The starting design is a 65-residue helical minibinder, modelled with its third and fourth helices and the loop before the third lying against an HTH cro/C1-type domain-containing protein from Pseudomonadota.

Target sequence: MDKRYATLTLPQQLELRKKAISDVLANPQWSLAQAVRHLKKTMHLTTAELAQLAGISFRTLQDIEREKSEGTVQTMNRVFGVLGLKLGVVRVSHDDEFRAVSAPESAHEA

Starting binder sequence: SSSEWRKELKRVIERLAKRFGFSPEKARRIFEDFAKNYKGDRYFLRLLKQISEDPNGEEDFLALL

This is the structural model for those sequences.
């Protein structure tokens, strides 16, 4: 399996997950492809591993990362769903105070 | 699917409860908390599976709570 686990402790892996989530949420100006590449690199995942976690084909994910496909909203929700994130809408604003407000909803996930 | 994700989470929590000696009631509360707060998060689920197999897993698991 993934050799990242052999070189990182479990607390380190959890911290990388937290960092990946934080970075994606802090950078709404990134394209979705940029966000996907960043989370993959930050969490030391291979393309195959991320595709398996997201439940999409390797080629589908590779095309998104290489910007050969924009991907559907459903596909992107599957990819970001690996971290419990989903696509949503935010106000068009340059105000940095709203970054925290665009975080995932709190209590009502089911 | 989210139904499948919940089933996998339940199995992992039951394994952790058996290994760490949690009561069934504590295991259920942990399951419901994780199902609510990490719904669909397959990376988190993979980390829980790794914790269940790690010699130092209890310490790592308690850090999640």
């Amino acid at each position: 399996m993934d050799k990242r686990y052999a070189t990182l402790t479990l607390p380190q892996q959890l911290e990388l997950r937290k960092k990946a989530i934080s970075d994606v949420l802090a950078n709404p100006q990134w394209s979705l492809a940029q966000a996907v590449r960043h989370l993959k690199k930050t969490m030391h995942l291979t393309t195959a591993e991320l595709a398996q976690l997201a439940g999409i084909s390797f080629r589908t994910l590779q095309d998104i990362e290489r910007e050969k496909s924009e991907g559907t909203v459903q596909t992107m929700n599957r990819v970001f769903g690996v971290l419990g994130l989903k696509l949503g809408v935010v106000r068009v604003s340059h105000d940095d105070e709203f970054r925290a407000v665009s975080a995932p909803e709190s209590a009502h996930e089911a | 699917s989210s139904s499948e994700w919940r089933k996998e989470l339940k199995r992992v929590i039951e394994r952790l409860a058996k290994r760490f000696g949690f009561s069934p009631e504590k295991a259920r509360r942990i399951f419901e908390d994780f199902a609510k707060n990490y719904k669909g998060d397959r990376y988190f689920l993979r980390l829980l599976k790794q914790i269940s197999e790690d010699p130092n897993g209890e310490e790592d698991f308690l850090a999640l709570l």

All structures and outcomes here come from computation, and none from experiment.

The binder's Leu47, Ile51, Asp60 and Leu64 cover a helical patch formed by target Leu10, Gln13 and Leu14. Binder Tyr38, Asp41 and Tyr43 gather around target Arg17, with Asp41 making a salt bridge. The backbones of binder Arg42 and Tyr43 hydrogen-bond to that of target Val82, while binder Arg46 rests on target Leu53. Each mutant is made from, and compared with, the best design so far, called the parent sequence.

Asp41Tyr + Arg42Ile + Leu47Ile is predicted to be damaging. The mutant cannot be placed reliably on the target, so any explanation is an inference from the old contacts. Tyrosine lacks the charge that pairs Asp41 with target Arg17, and isoleucine's branch near the backbone may fit poorly against target Leu10 and Leu14.

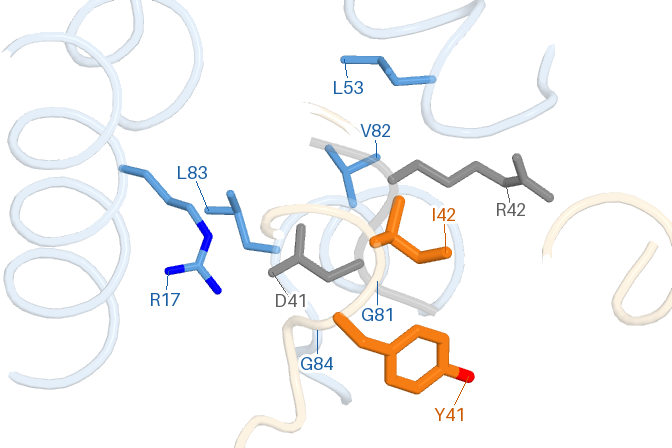
Asp41Tyr and Arg42Ile overlaid on the parent pose near target Arg17 and Val82, with old side chains gray, new ones orange and target residues blue. Throughout, dashed lines are the polar contacts of just the one model drawn; the text counts only contacts that most of the models share.

With Lys36His + Asp54Tyr + Leu64Ala, predicted affinity falls. Of the three original residues, only Leu64 has a steady partner, target Leu14. Shortening it may cost hydrophobic contact, but the mutant's placement is uncertain, and the other swaps could act through the binder's fold.

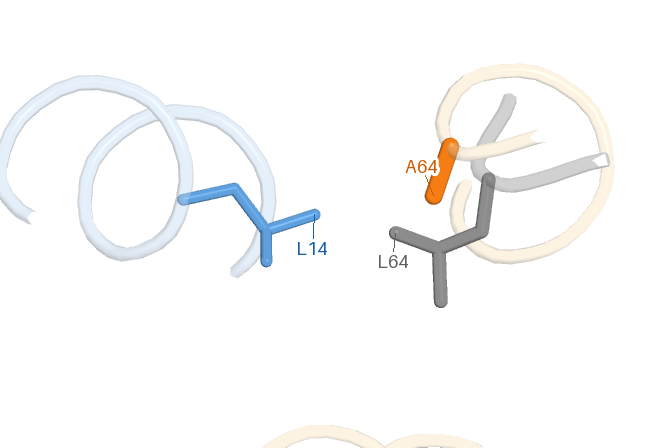
Leu64Ala beside target Leu14.

Lys39Arg + Arg46Tyr is predicted to bind more weakly. Lys39 only grazes target Gly84, whereas Arg46 lies against target Leu53. No dependable binding mode emerges, perhaps because a rigid ring cannot follow the path of arginine's flexible chain.

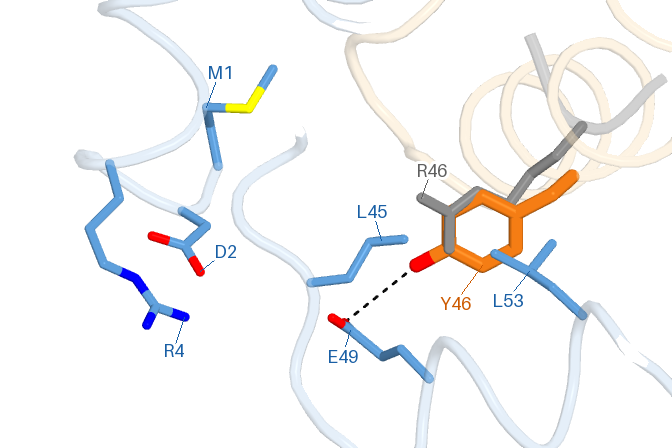
Arg46Tyr with target Leu45, Glu49 and Leu53.

Predicted affinity drops for Lys39Gly + Tyr43Ile. Tyr43 spans target Arg17, Met43 and Val82, a reach that isoleucine probably cannot match, and glycine may loosen the preceding loop. The model leaves the new contacts unresolved.

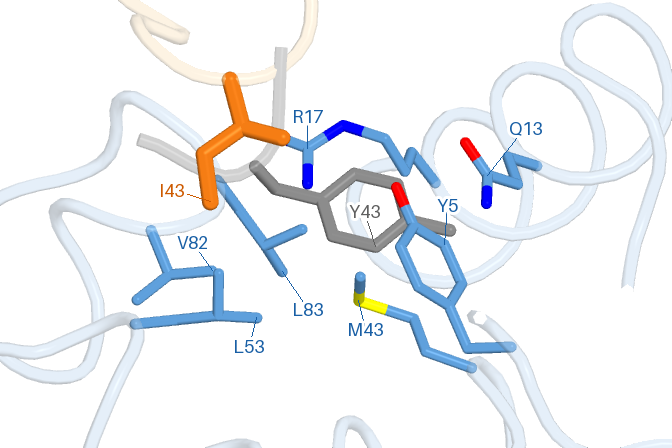
Tyr43Ile among target Arg17, Met43 and Val82.

The pair Gln50Ile + Ile51Ala is predicted to be damaging. Gln50 merely brushes target Gln13, but Ile51 sits on target Leu10. Alanine would cover less of that leucine, a plausible cost, although the mutant has no trustworthy orientation in which to check it.

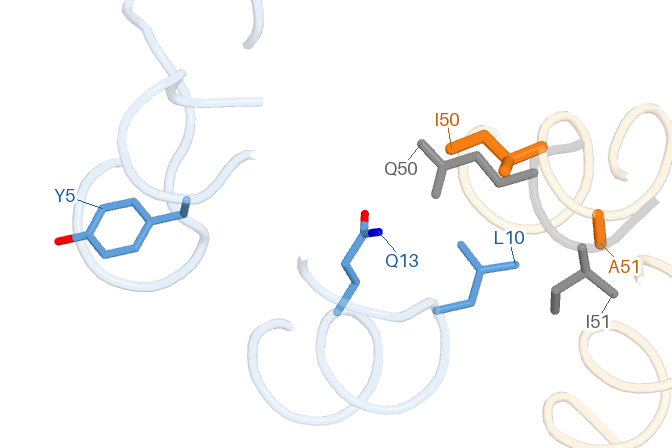
Gln50Ile and Ile51Ala near target Tyr5, Leu10 and Gln13.

Tyr43Phe + Phe44Leu lowers predicted affinity. These conservative swaps take the hydroxyl from Tyr43 and the ring from Phe44, which only skims target Arg17. Either a polar interaction or aromatic support for the binder's third helix might be lost; the complex is too poorly defined to say which.

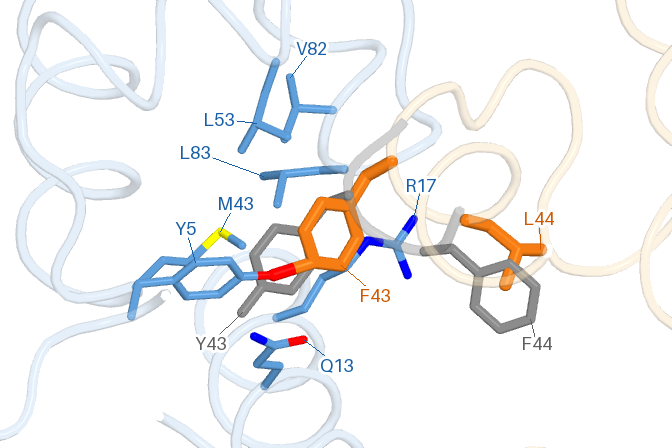
Tyr43Phe and Phe44Leu with target Gln13, Arg17, Met43 and Val82.

The mutant Gly40Tyr + Leu47Trp is predicted to bind more weakly. Leu47 already fits against target Leu10, Gln13 and Leu14, where tryptophan may be too bulky. Gly40 lies just within reach of target Gly81, so tyrosine could crowd that spot too. No clear docking arrangement is found.

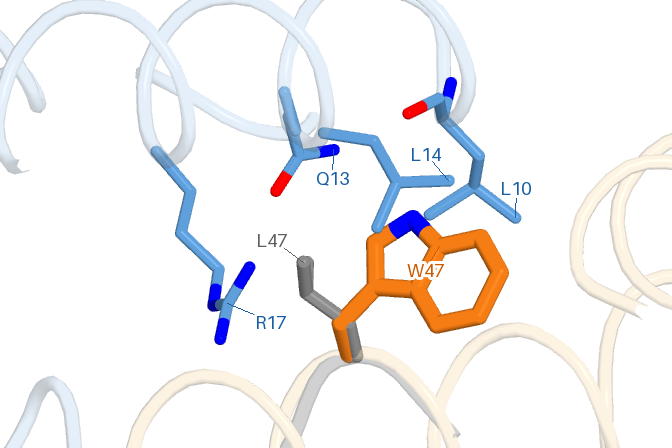
Leu47Trp superimposed on the parent pose, facing target Leu10, Gln13 and Leu14.

For Tyr38Glu + Arg42Met + Asp60Trp, predicted affinity falls. Tyr38 leans on target Arg17, and although glutamate could pair with that charge, it gives up a broad aromatic face. Tryptophan also adds considerable bulk where Asp60 meets target Leu10. With the binder's position unsettled, neither explanation can be singled out.

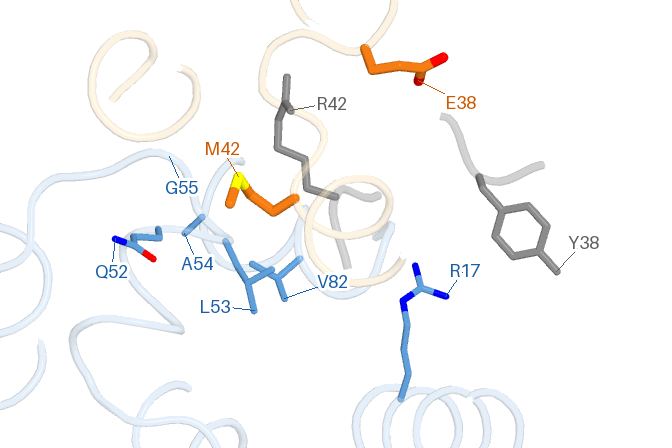
Arg42Met and Tyr38Glu with target Arg17, Leu53 and Val82.

Gly40Ile + Arg42Tyr is predicted to be damaging. Glycine permits loop conformations that isoleucine resists, so this swap might disturb the nearby backbone hydrogen bond from binder position 42 to target Val82. Where the new side chains land remains unclear.

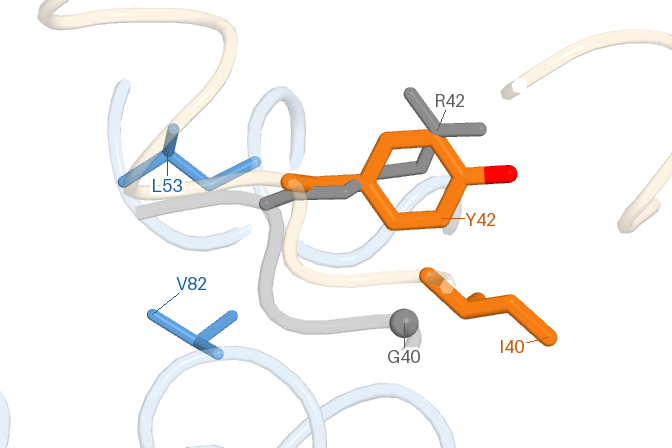
Arg42Tyr and Gly40Ile near target Leu53 and Val82.

With Ser2Tyr + Asp41Glu, predicted affinity rises sharply, and this mutant becomes the parent sequence. Glu41 keeps the salt bridge to target Arg17 and the contact with target Leu83, while binder Leu64 now reaches target Leu10 as well. Glutamate's extra methylene may let the charges pair while the binder settles more comfortably. Position 2 has no lasting target contact before or after, making Glu41 the likelier contributor, though the two are not tested apart.

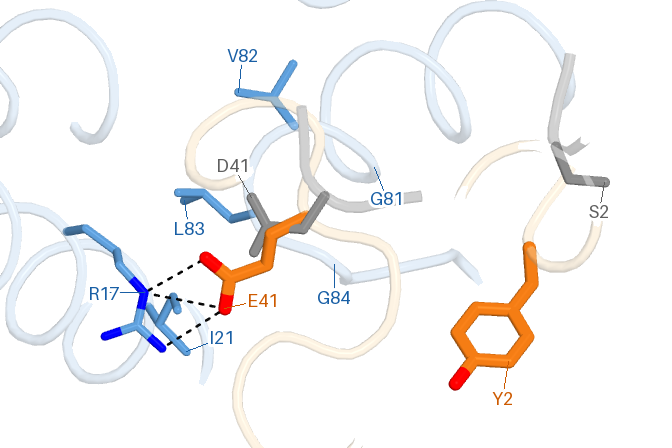
Asp41Glu and Ser2Tyr, with target Arg17, Leu83 and Gly84.

Glu41Asp + Arg42Pro + Glu58Leu is predicted to bind much more weakly. It shortens the acid facing target Arg17 again, constrains the backbone beside target Val82, and removes a charge that has no steady target partner. The return to aspartate is a reasonable suspect, but three swaps and an unreliable model prevent a firm assignment.

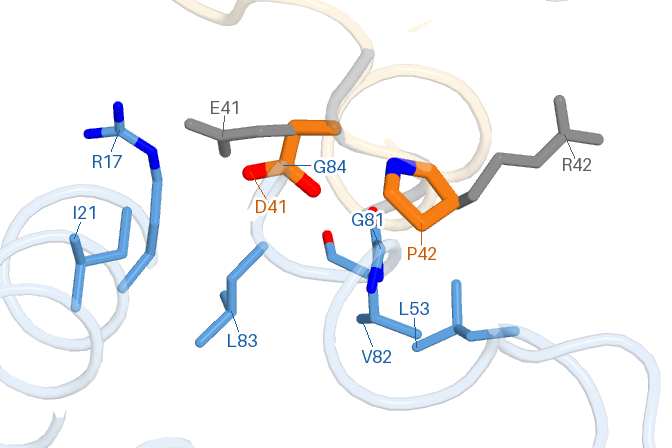
Glu41Asp and Arg42Pro laid onto the parent pose beside target Arg17, Val82 and Leu83.

Predicted affinity falls steeply with Arg42Lys + Phe44His + Ala63Ile. Arg42 holds target Val82 through its backbone, which lysine could also do. Phe44 and Ala63 lightly touch target Leu14 and Pro11, respectively, so a more polar ring or a bulkier side chain may suit this hydrophobic edge poorly. The mutant finds no convincing seat on the target.

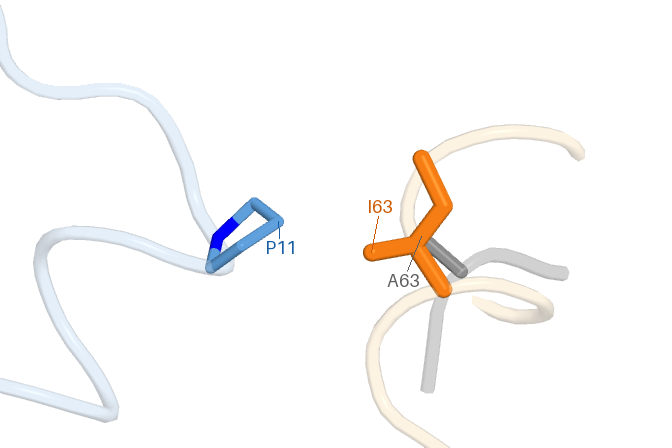
Ala63Ile overlaid on the parent pose next to target Pro11.

Leu64Ala + Leu65Gln is predicted to be severely damaging. Leu64 contacts both target Leu10 and Leu14 in this parent sequence, and alanine offers less surface. Leu65 has no regular target contact, but making it polar might unsettle the binder's own packing. The new interface is too uncertain to separate these possibilities.

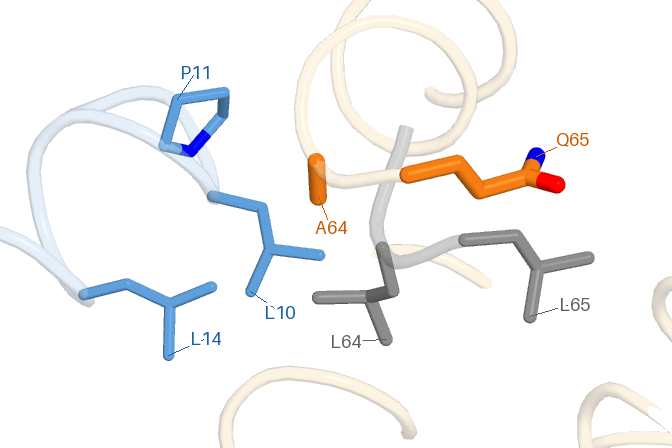
Leu64Ala and Leu65Gln near target Leu10, Pro11 and Leu14.

Arg46Met + Leu47Tyr + Asp60Arg brings a large fall in predicted affinity. All three positions touch the target: 46 at Leu53, and 47 and 60 on the patch around Leu10. A larger, hydroxyl-bearing ring and a long positive side chain may be hard to accommodate on that patch, though no reliable geometry is available to confirm it.

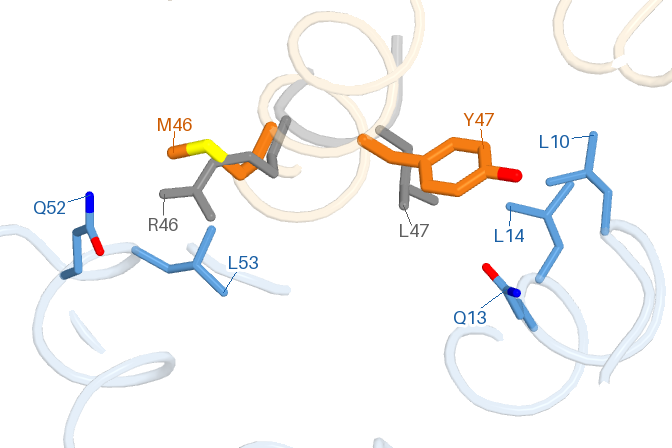
Leu47Tyr and Arg46Met with target Leu10, Gln13, Leu14 and Leu53.

Arg42Pro + Arg46Lys + Ile51Val is predicted to bind more tightly, and all three swaps enter the parent sequence. Pro42 nestles against target Val82 in place of the old backbone hydrogen bond; proline has no amide hydrogen to donate, but often suits the start of a helix. Lys46 and Val51 retain the contacts with target Leu53 and Leu10.

Elsewhere, binder Tyr38 gains contact with target Leu14, Glu41 with target Gly84, and Tyr43 with target Leu83, although Tyr43 loses a hydrogen bond to target Gln13. Broader packing may outweigh the lost bonds. Pro42 also appeared in the mutant that restored Asp41, so that loss probably reflects its companions or context.

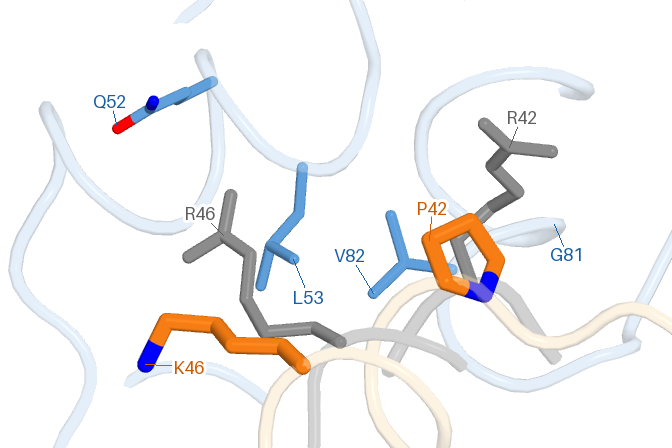
Arg42Pro and Arg46Lys beside target Leu53 and Val82.

With Pro42Ala + Tyr43Ala, predicted affinity plunges. Pro42 rests on target Val82, and Tyr43 now touches target Arg17, Met43, Leu45, Val82 and Leu83. Alanines could still make backbone hydrogen bonds, yet no well-defined complex results, suggesting that one or both rings provide important packing.

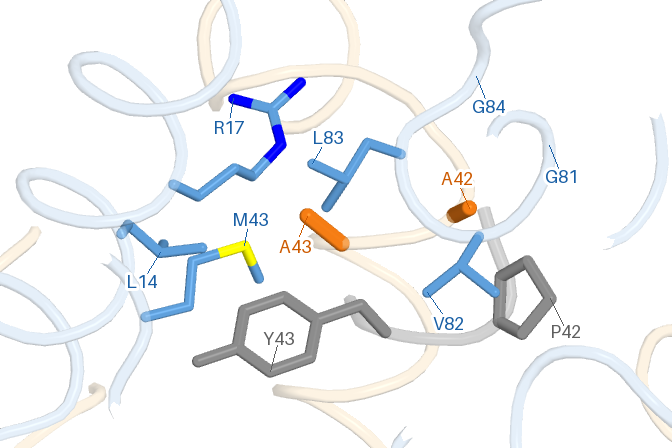
Tyr43Ala and Pro42Ala superimposed on the parent pose, with target Arg17, Met43, Val82 and Leu83.

Tyr38Met + Phe44Tyr is predicted to be strongly damaging. Both original rings lie against target Leu14, and Tyr38 also meets target Arg17. Methionine lacks the flat face, while a hydroxyl at position 44 might be buried without a partner. Both ideas remain tentative because the mutant cannot be positioned with confidence.

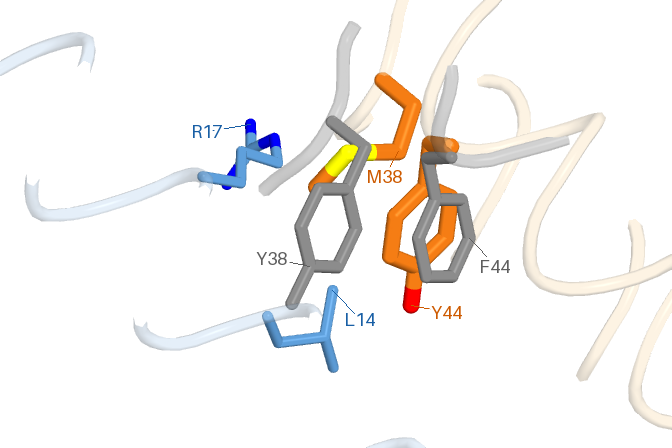
Phe44Tyr and Tyr38Met by target Leu14 and Arg17.

Lys39Pro + Leu64Ala is predicted to be advantageous and becomes the parent sequence. Ala64 keeps target Leu10 and trades target Leu14 for Pro11, perhaps letting the binder's last helix approach differently. Neither lysine nor proline at 39 holds a target contact, but proline may stiffen the loop carrying Tyr38 and Glu41. Since Leu64Ala also occurs in two losing mutants, its value may depend on the surrounding sequence, or its partners may drive the outcomes.

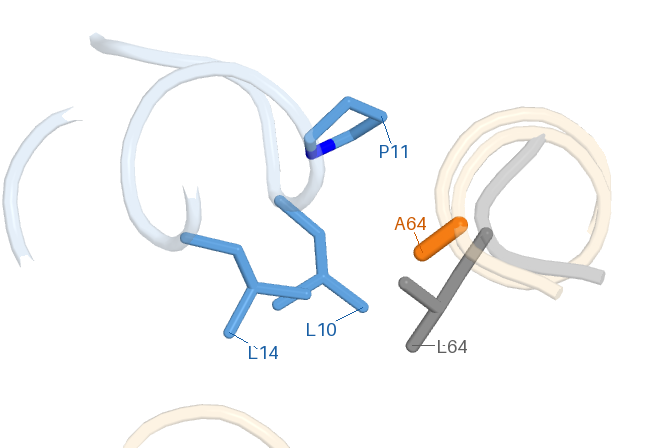
Leu64Ala with target Leu10, Pro11 and Leu14.

Gly57Ala + Leu65Gln is predicted to bind far more weakly. Neither position touches the target consistently before or after, so contacts do not explain the loss. An effect on the binder's fold is possible, and both mutants containing Leu65Gln fare badly, though neither isolates it.

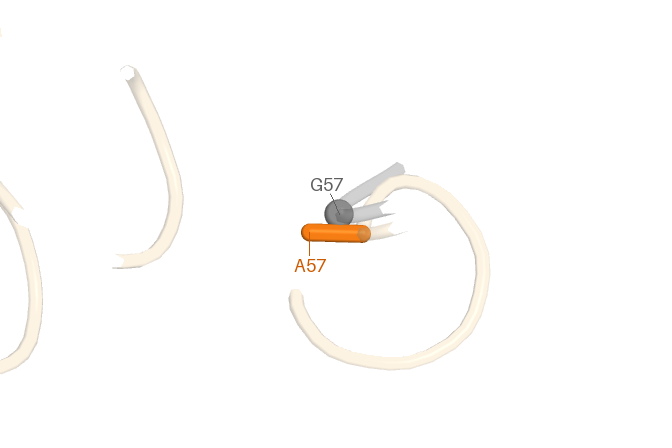
Gly57Ala, with no target residue close enough to draw.

The best design overall is therefore the one carrying Ser2Tyr + Lys39Pro + Asp41Glu + Arg42Pro + Arg46Lys + Ile51Val + Leu64Ala. It is predicted to bind much more tightly than the starting design, with a confidently modelled interface.

Final binder sequence: SYSEWRKELKRVIERLAKRFGFSPEKARRIFEDFAKNYPGEPYFLKLLKQVSEDPNGEEDFLAAL

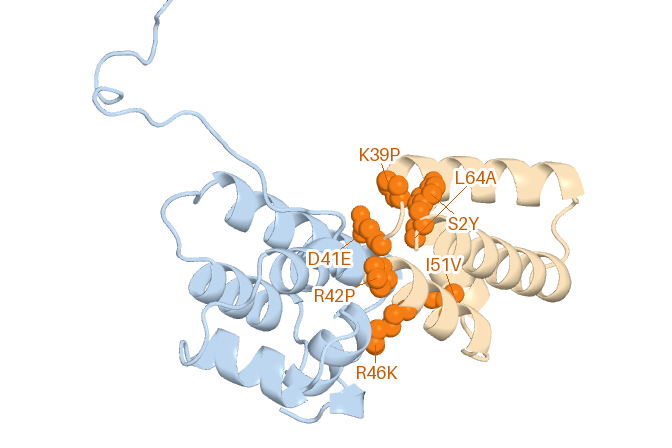
The whole final complex, with the target pale blue, the binder pale orange and side chains that differ from the start shown as orange spheres.

Against this target, the predictions favor a binder that surrounds target Arg17 with an acid and aromatic rings: glutamate at 41 for the salt bridge, and tyrosines at 38 and 43. Binder Tyr43 also reaches the hydrophobic group of target Met43, Leu45, Val82 and Leu83 and hydrogen-bonds to the Val82 backbone. Nearby, the favored binder has prolines at 39 and 42, glycine at 40, and a flexible lysine at 46 against target Leu53.

Over target Leu10, Pro11 and Leu14, the preference is for closely fitted nonpolar side chains, namely binder Phe44, Leu47, Val51 and, in this background, Ala64. Binder Asp60 borders them, touching target Thr9 and hydrogen-bonding to the backbone of target Leu10. The predictions disfavor mutants that remove the binder's charge at 41, replace either interface tyrosine, put bulk at 40, 47 or 60, or make 44 or 65 more polar. Because every mutant combines swaps, these preferences are best supported as a set.